# Designing a minibinder against a bacterial CYTH domain-containing protein

The target was a bacterial CYTH domain-containing protein.

Target sequence: MEIERKYLLDALPEVLPGARVKEIAQGYLPGTRLVERVRRVRDEGEERYFRTIKVGSGVARTEVEEECGALTFEALWPLTEGRRVTKRRHVVSDGALQWEIDEFTDRDLVLAEVELPSAEVVPDLPSWLAPAVVREVTGEAAYVNANLAG

Starting binder: MKASPVMIYDKEKGIYYLAVEFEYKDPETGEIEYKIKIVFETKSEEEVVEEYLKVYEEIQRRFGNIARR

Co-folded model of the target and the binder:
């Protein structure tokens, strides 16, 4: 089971210690119950492409992700028009945890996410993150990427 | 009734499946049921994407799109 918490930020943190930055473009294919997504990730000049199927909602979701070719991404991307997000993801390690700070480039929104060993864990916010945090939004539909996209 | 295509990859067999998921809503109770049918399989990522697009267009014609007004 994948367990994570999500936080709404009022701005990108002023300091992001040792962050690795990824450029992400993702879009959602038409679906009924099964939510299918295509994603391009640019990381230090290298591009990778993924297809993901998600089932469920809220804090516990089943996800199957498969890497795909560039031609697959390019063929499917037009079907996602009107259902896209683009973001810069800053990955920051803090002890055993990896924080992902998503700076959306298509809207005025910054979110932080962290994967946790169990649902009962409430992590201590790193000192570089805490000043920017507005509140926890874990499980709120308004902040699920598929719903943000359209 | 709604329908959508979905591509499924069986990593152990190296096979891509194209399925169609149908959504049925009972008009009296409002209950929603889902059925899925595999309609195509191939070992080629390119072929499954091509078939996905063909099936997508067929579903749009049948269930989701009215010709532009």
């Amino acid at each position: 089971m994948e367990i994570e918490r999500k936080y709404l930020l009022d701005a990108l943190p002023e300091v992001l210690p040792g962050a690795r930055v990824k450029e992400i473009a993702q879009g959602y294919l038409p679906g009924t119950r099964l939510v299918e997504r295509v994603r391009r990730v640019r990381d230090e000049g290298e591009e990778r492409y993924f297809r993901t199927i998600k089932v469920g909602s809220g804090v516990a979701r089943t996800e199957v992700e498969e890497e795909c070719g560039a031609l697959t991404f390019e063929a499917l991307w037009p079907l996602t028009e009107g259902r896209r997000v683009t973001k810069r993801r800053h990955v920051v390690s803090d002890g055993a945890l990896q924080w992902e700070i998503d700076e959306f480039t298509d809207r005025d929104l910054v979110l932080a996410e962290v994967e946790l060993p169990s649902a009962e864990v409430v992590p201590d916010l790193p000192s570089w993150l805490a000043p920017a945090v507005v509140r926890e939004v874990t499980g709120e539909a308004a902040y699920v990427n598929a719903n943000l996209a359209g | 009734m709604k329908a959508s295509p979905v591509m499924i990859y069986d990593k152990e067999k190296g096979i891509y499946y194209l399925a169609v998921e149908f959504e049925y809503k009972d008009p009296e109770t409002g209950e929603i049921e889902y059925k899925i049918k595999i309609v195509f399989e191939t070992k080629s990522e390119e072929e499954v994407v091509e078939e996905y697009l063909k099936v997508y267009e067929e579903i749009q014609r049948r269930f989701g799109n009215i010709a532009r007004r």

All structures and binding outcomes described here came from computation, not from experimental measurement.

## Round 1: p.Ala3Tyr and p.Leu53Val

Together, p.Ala3Tyr and p.Leu53Val reduced predicted binding relative to the starting design. In the binder's first strand, Ala3 had grazed target Thr32, whereas the tyrosine found no stable contact. In its helix, valine, like leucine, only brushed target Ala75, Leu76 and Leu79. Binder Glu45 also lost its hydrogen bond to the backbone of target Gly69. Neither change was kept.

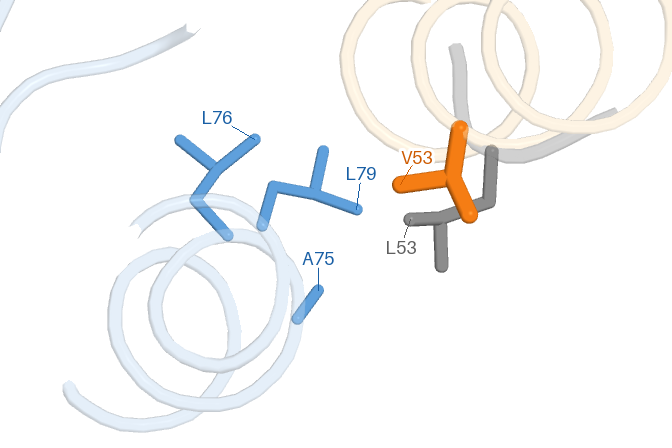
Binder p.Leu53Val beside target Ala75, Leu76 and Leu79, with the old side chain gray, the new one orange and target residues blue. Throughout, dashed lines are the polar contacts of just the one model drawn; only those that persist from model to model count as bonds in the text.

## Round 2: p.Arg69Asn

With p.Arg69Asn, predicted binding was essentially unchanged. Neither residue at the binder's C-terminus engaged the target steadily, which may explain the indifference. Binder Ser4 lost its hydrogen bond to the backbone of target Thr32 at no evident cost. The starting design was retained.

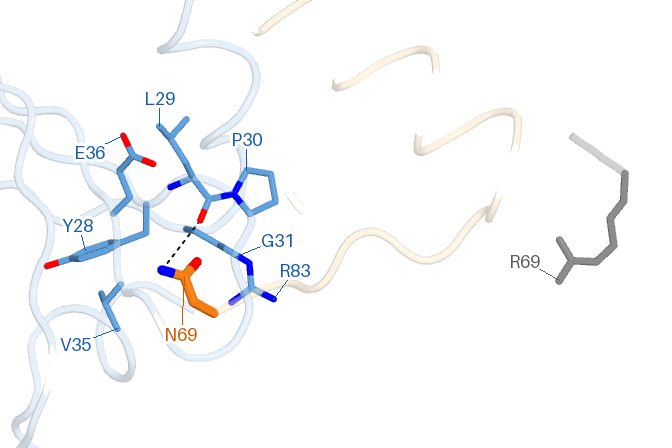
Binder p.Arg69Asn near target Pro30, Gly31 and Val35, with the old binder overlaid on the new pose.

## Round 3: p.Glu23Asp and p.Val49Glu

The variant carrying p.Glu23Asp and p.Val49Glu came out far behind in the prediction. Glu23, in the binder's second strand, had rested against target Thr32, and its helical Val49 against target Thr72. No reliable binding arrangement emerged. Shortening one side chain or charging a nonpolar contact could each have been responsible.

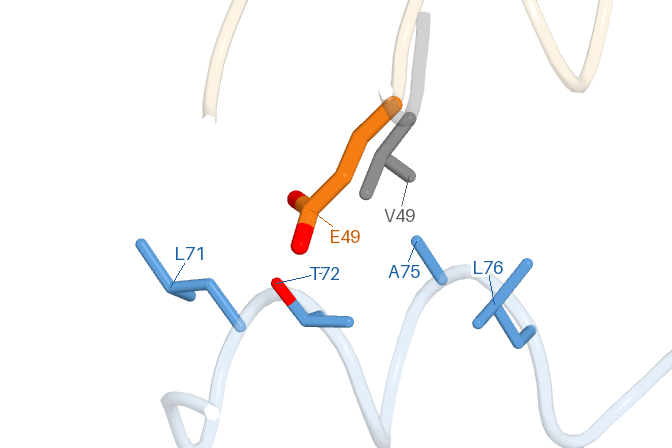
Binder p.Val49Glu, overlaid on the earlier pose, near target Thr72 and Leu76.

## Round 4: p.Glu23Thr and p.Tyr52Glu

Combining p.Glu23Thr with p.Tyr52Glu gave a much poorer predicted binder, which could not be placed on the target with confidence. Tyr52 of the binder's helix had covered target Leu76 and Leu79. A carboxylate probably suited those leucines poorly, although the change facing target Thr32 may also have contributed.

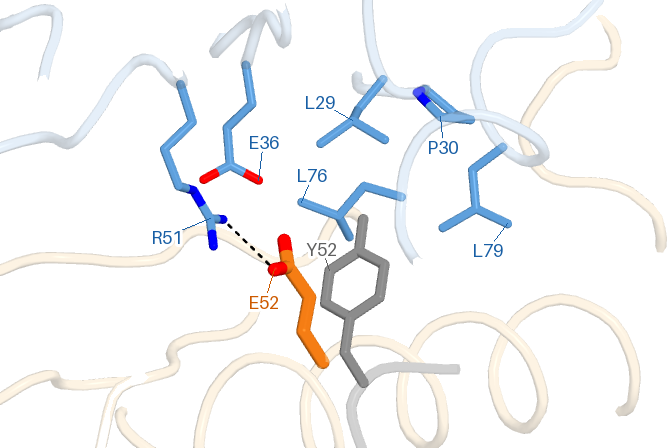
Binder p.Tyr52Glu near target Leu76 and Leu79.

## Round 5: p.Ser4Ala and p.Arg68Tyr

Predicted binding improved with p.Ser4Ala and p.Arg68Tyr. In the binder's first strand, Ala4 gave up serine's hydrogen bond to target Thr32 but touched Pro30 as well as Gly31. In its tail, where Arg68 had lacked a steady partner, tyrosine lay against target Leu29, Pro30 and Arg83 and hydrogen-bonded to the Leu79 backbone. The ring plausibly anchored the tail, though the changes were not separated. Both were carried forward in the best design so far.

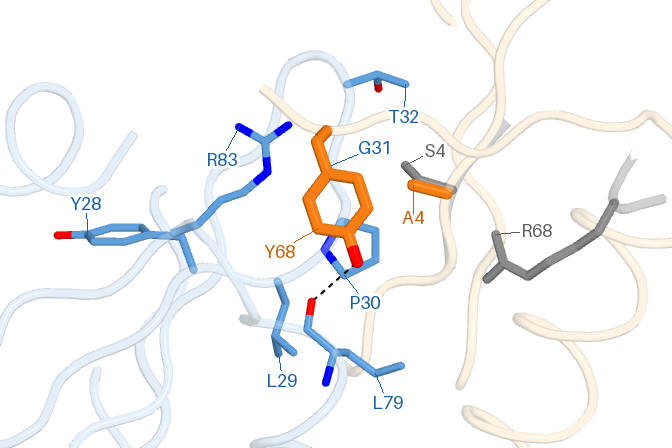
Binder p.Arg68Tyr and p.Ser4Ala near target Leu29, Pro30, Gly31 and Arg83, with the old binder overlaid on the new pose.

## Round 6: p.Ala4Leu

The change p.Ala4Leu was expected to reduce affinity sharply. Leucine still met target Pro30 and Gly31, but binder Glu21 lost hydrogen bonds to the backbone of target Arg33 and Leu34, and binder Glu23 left target Thr32. The extra bulk probably pushed this target loop away from the binder's sheet.

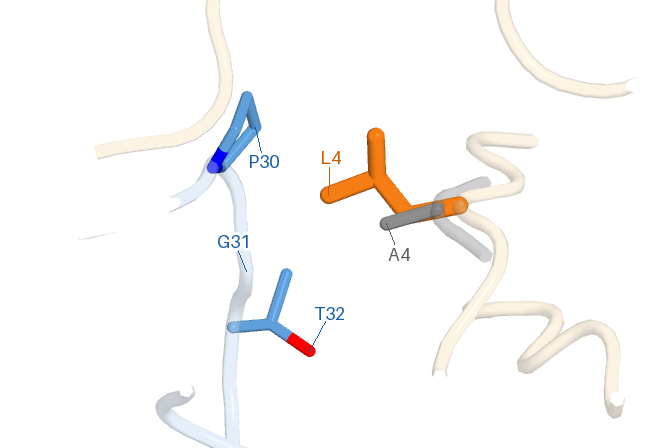
Binder p.Ala4Leu beside target Pro30, Gly31 and Thr32.

## Round 7: p.Glu21Gln and p.Leu53Pro

Introducing p.Glu21Gln and p.Leu53Pro yielded a poorer predicted binder. In the binder's second strand, neutral Gln21 preserved hydrogen bonds to target Thr32, Arg33 and Leu34 but lost the Arg33 salt bridge. Proline forfeited leucine's contact with target Leu79 and may have distorted the binder's helix. Either change could account for the decline.

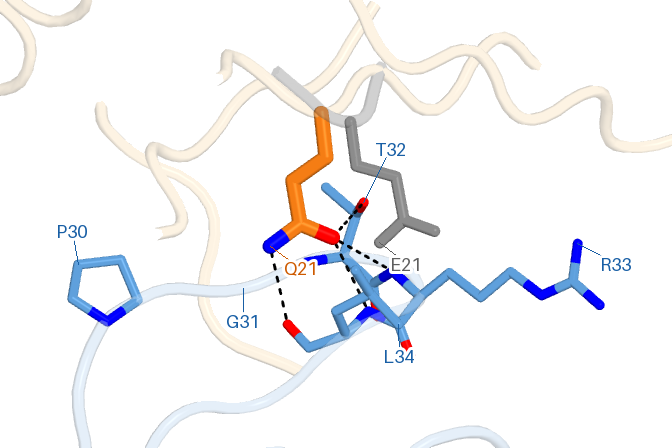
Binder p.Glu21Gln beside target Thr32, Arg33 and Leu34.

## Round 8: p.Val6Arg and p.Glu21Gln

Predicted binding fell steeply with p.Val6Arg and p.Glu21Gln, and the modelled complex was too uncertain to assign contacts. Val6, in the binder's first strand, had sat against target Leu34, a nonpolar site likely to disfavor a long, charged arginine. Removing the salt-bridging charge of binder Glu21 may have added to the cost.

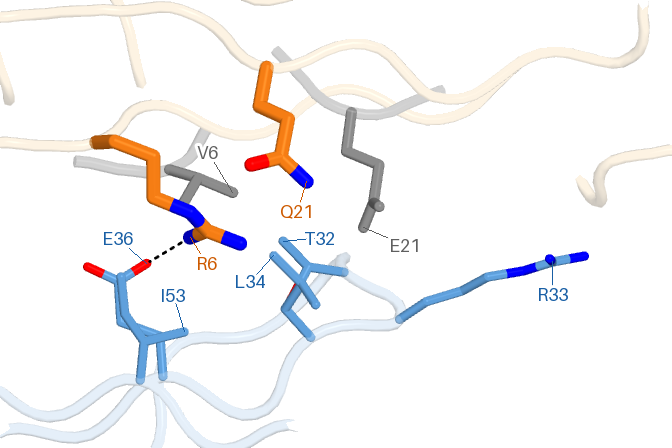
Binder p.Val6Arg and p.Glu21Gln near target Arg33, Leu34 and Ile53.

## Round 9: p.Glu21Met and p.Glu23Arg

The pair p.Glu21Met and p.Glu23Arg greatly reduced predicted binding, leaving no trustworthy placement. Both binder glutamates had faced the target loop around Thr32. Methionine could not reproduce glutamate's hydrogen bonds, and the new arginine may have repelled target Arg33.

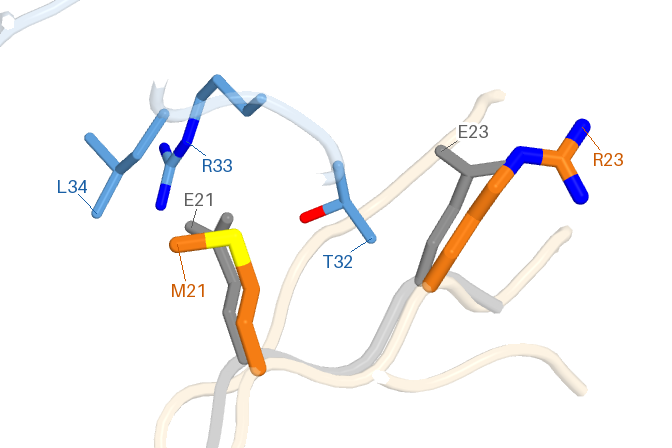
Binder p.Glu21Met and p.Glu23Arg, overlaid on the earlier pose, near target Thr32, Arg33 and Leu34.

## Round 10: p.Glu23Asp and p.Tyr34Val

With p.Glu23Asp and p.Tyr34Val, the design came out behind in the prediction. The shorter binder Asp23 scarcely reached target Thr32. Val34, in the binder's third strand, kept tyrosine's contact with target Arg33 but not Thr32, and binder Glu21 lost its salt bridge. Smaller side chains apparently supported this loop less well.

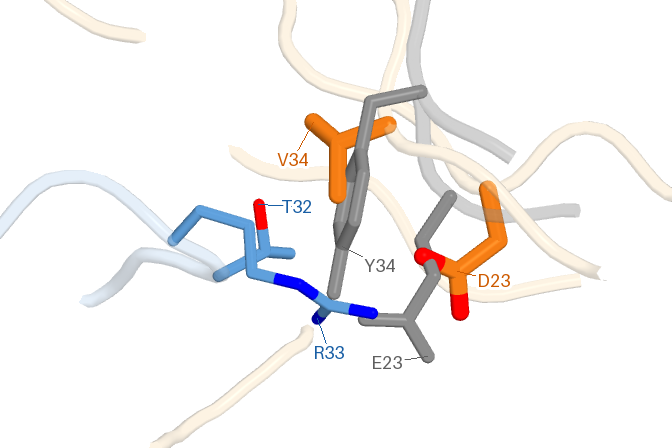
Binder p.Tyr34Val and p.Glu23Asp beside target Thr32 and Arg33.

## Round 11: p.Met7Thr and p.Tyr68Leu

The changes p.Met7Thr and p.Tyr68Leu made a far poorer predicted binder. In the binder's first strand, Thr7 hydrogen-bonded to target Glu36 and Arg51 but lacked methionine's contact with Leu76. Binder Leu68 merely skimmed target Pro30 and Gly31, without tyrosine's packing or hydrogen bond. Lost nonpolar contact at either site may have outweighed the new polar bonds.

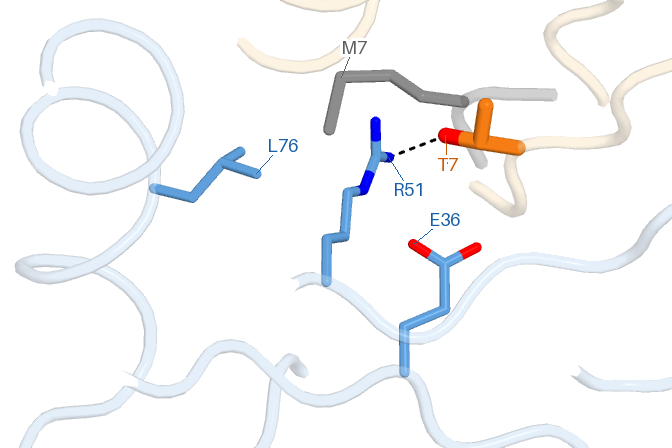
Binder p.Met7Thr near target Glu36, Arg51 and Leu76.

## Round 12: p.Tyr52Leu

On its own, p.Tyr52Leu reduced predicted binding. Tyrosine had packed against target Leu76 and Leu79, which leucine hardly reached, and binder Met7 also lost hold of target Leu76. A new salt bridge from binder Lys11 to target Glu66 did not compensate. Hydrophobicity alone seemed insufficient at position 52.

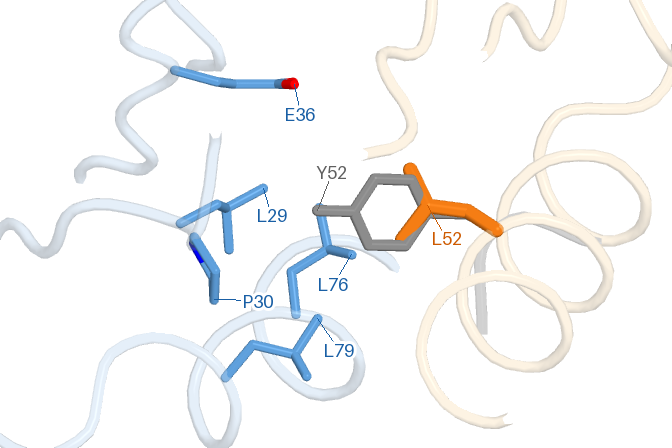
Binder p.Tyr52Leu near target Leu76 and Leu79.

## Round 13: p.Tyr52Phe

The change p.Tyr52Phe was expected to lower affinity. Phenylalanine maintained the packing against target Leu76 and Leu79, so local contacts did not explain the result. Farther away, binder Ala67 lost a backbone hydrogen bond with target Gly31, and binder Tyr68 left target Arg83, suggesting that the hydroxyl mattered indirectly.

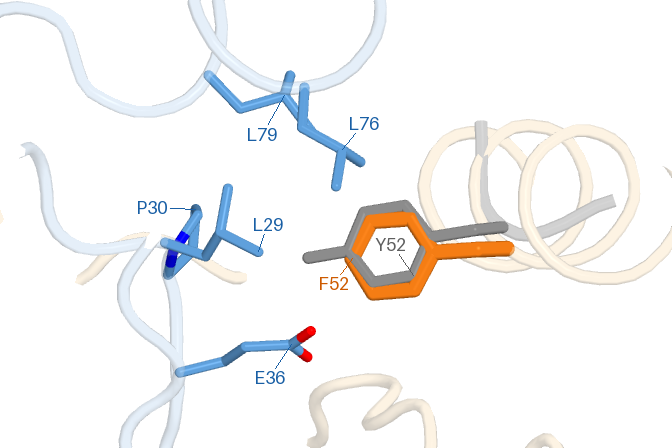
Binder p.Tyr52Phe near target Glu36, Leu76 and Leu79.

## Round 14: p.Leu53Val

Alone, p.Leu53Val left the design far behind in the prediction. In the best design so far, binder Leu53 leaned on target Leu79, whereas valine only grazed target Ala75. Binder Ala67 and Arg69 also lost their backbone hydrogen bonds with target Gly31. Leucine's longer reach and better fit to a helix were plausible reasons.

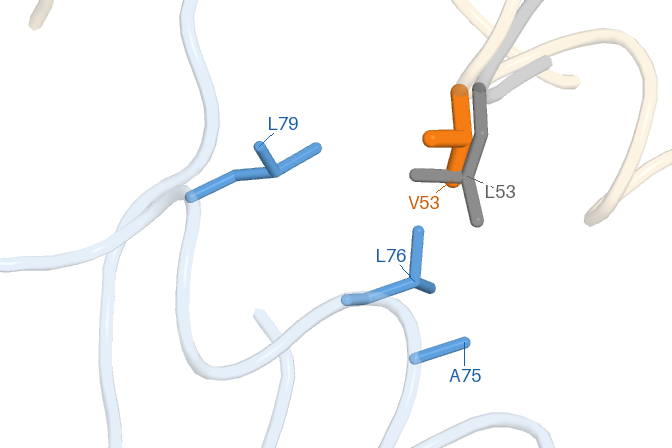
Binder p.Leu53Val beside target Ala75, Leu76 and Leu79.

## Round 15: p.Ile32Glu

The variant p.Ile32Glu came out ahead in the prediction. Neither residue at this position in the binder's third strand contacted the target steadily, so the benefit was presumably indirect. Binder Val6 gained contact with target Ile53. Binder Glu21 lost its salt bridge with target Arg33 but added packing against Gly31 and a hydrogen bond to the Thr32 backbone. The change was kept.

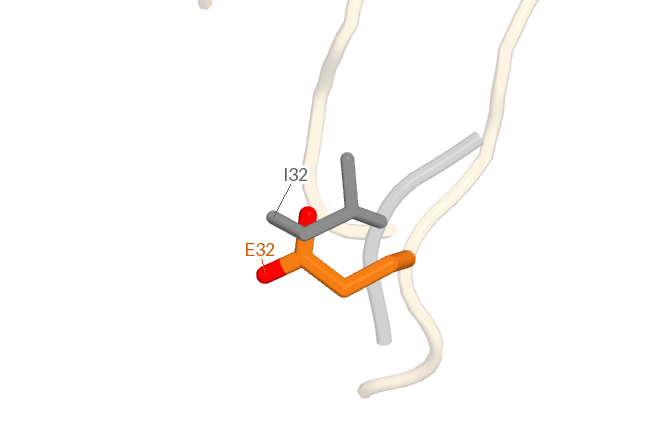
Binder p.Ile32Glu, with no target residue close enough to be drawn.

## Round 16: p.Glu45Gln and p.Tyr68Phe

Against the best design so far, p.Glu45Gln and p.Tyr68Phe reduced predicted binding. In the binder's helix, Gln45 stayed against target Cys68 and Thr72 but traded a hydrogen bond to the Gly69 backbone for one to Glu66. Binder Phe68 retained the ring contacts but, lacking a hydroxyl, lost the bond to target Leu79. The two effects could not be separated.

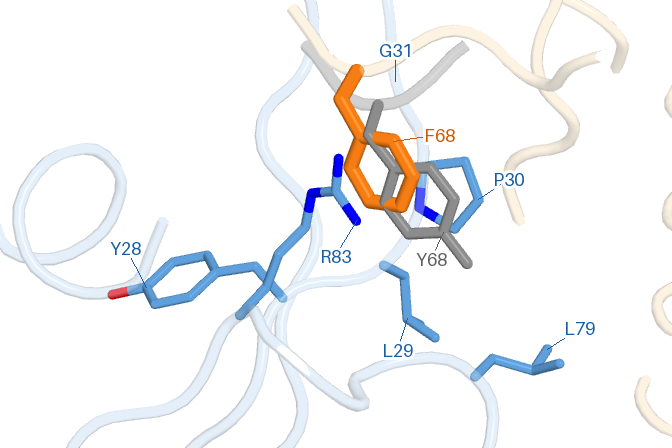
Binder p.Tyr68Phe near target Leu29, Pro30, Leu79 and Arg83.

## The final design and what the predictions favored

The best design overall, from round 15, carried p.Ser4Ala, p.Ile32Glu and p.Arg68Tyr and was a far better predicted binder than the starting design.

Final binder: MKAAPVMIYDKEKGIYYLAVEFEYKDPETGEEEYKIKIVFETKSEEEVVEEYLKVYEEIQRRFGNIAYR

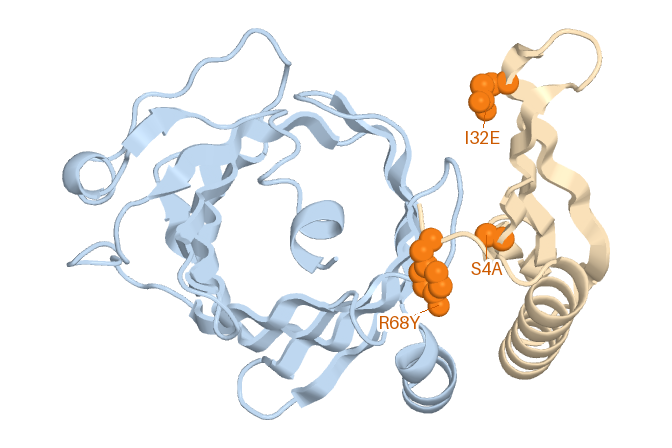
The final complex, with the target pale blue, the binder pale orange and the changed side chains as orange spheres.

The predictions favored covering target Leu76 and Leu79 with large, mostly nonpolar side chains: binder Met7, Tyr52 and Leu53. Single changes supported tyrosine over leucine or phenylalanine at position 52, and leucine over valine at 53.

Along the target loop from Leu29 to Leu34, they favored a binder with a small residue at position 4. Paired changes also pointed, less certainly, to a nonpolar residue at 6, glutamates at 21 and 23, and tyrosines at 34 and 68. Glutamate at binder position 32 helped without steady contact. The changes to avoid were added bulk at 4, charge facing the target's leucines, and shorter side chains at established contacts.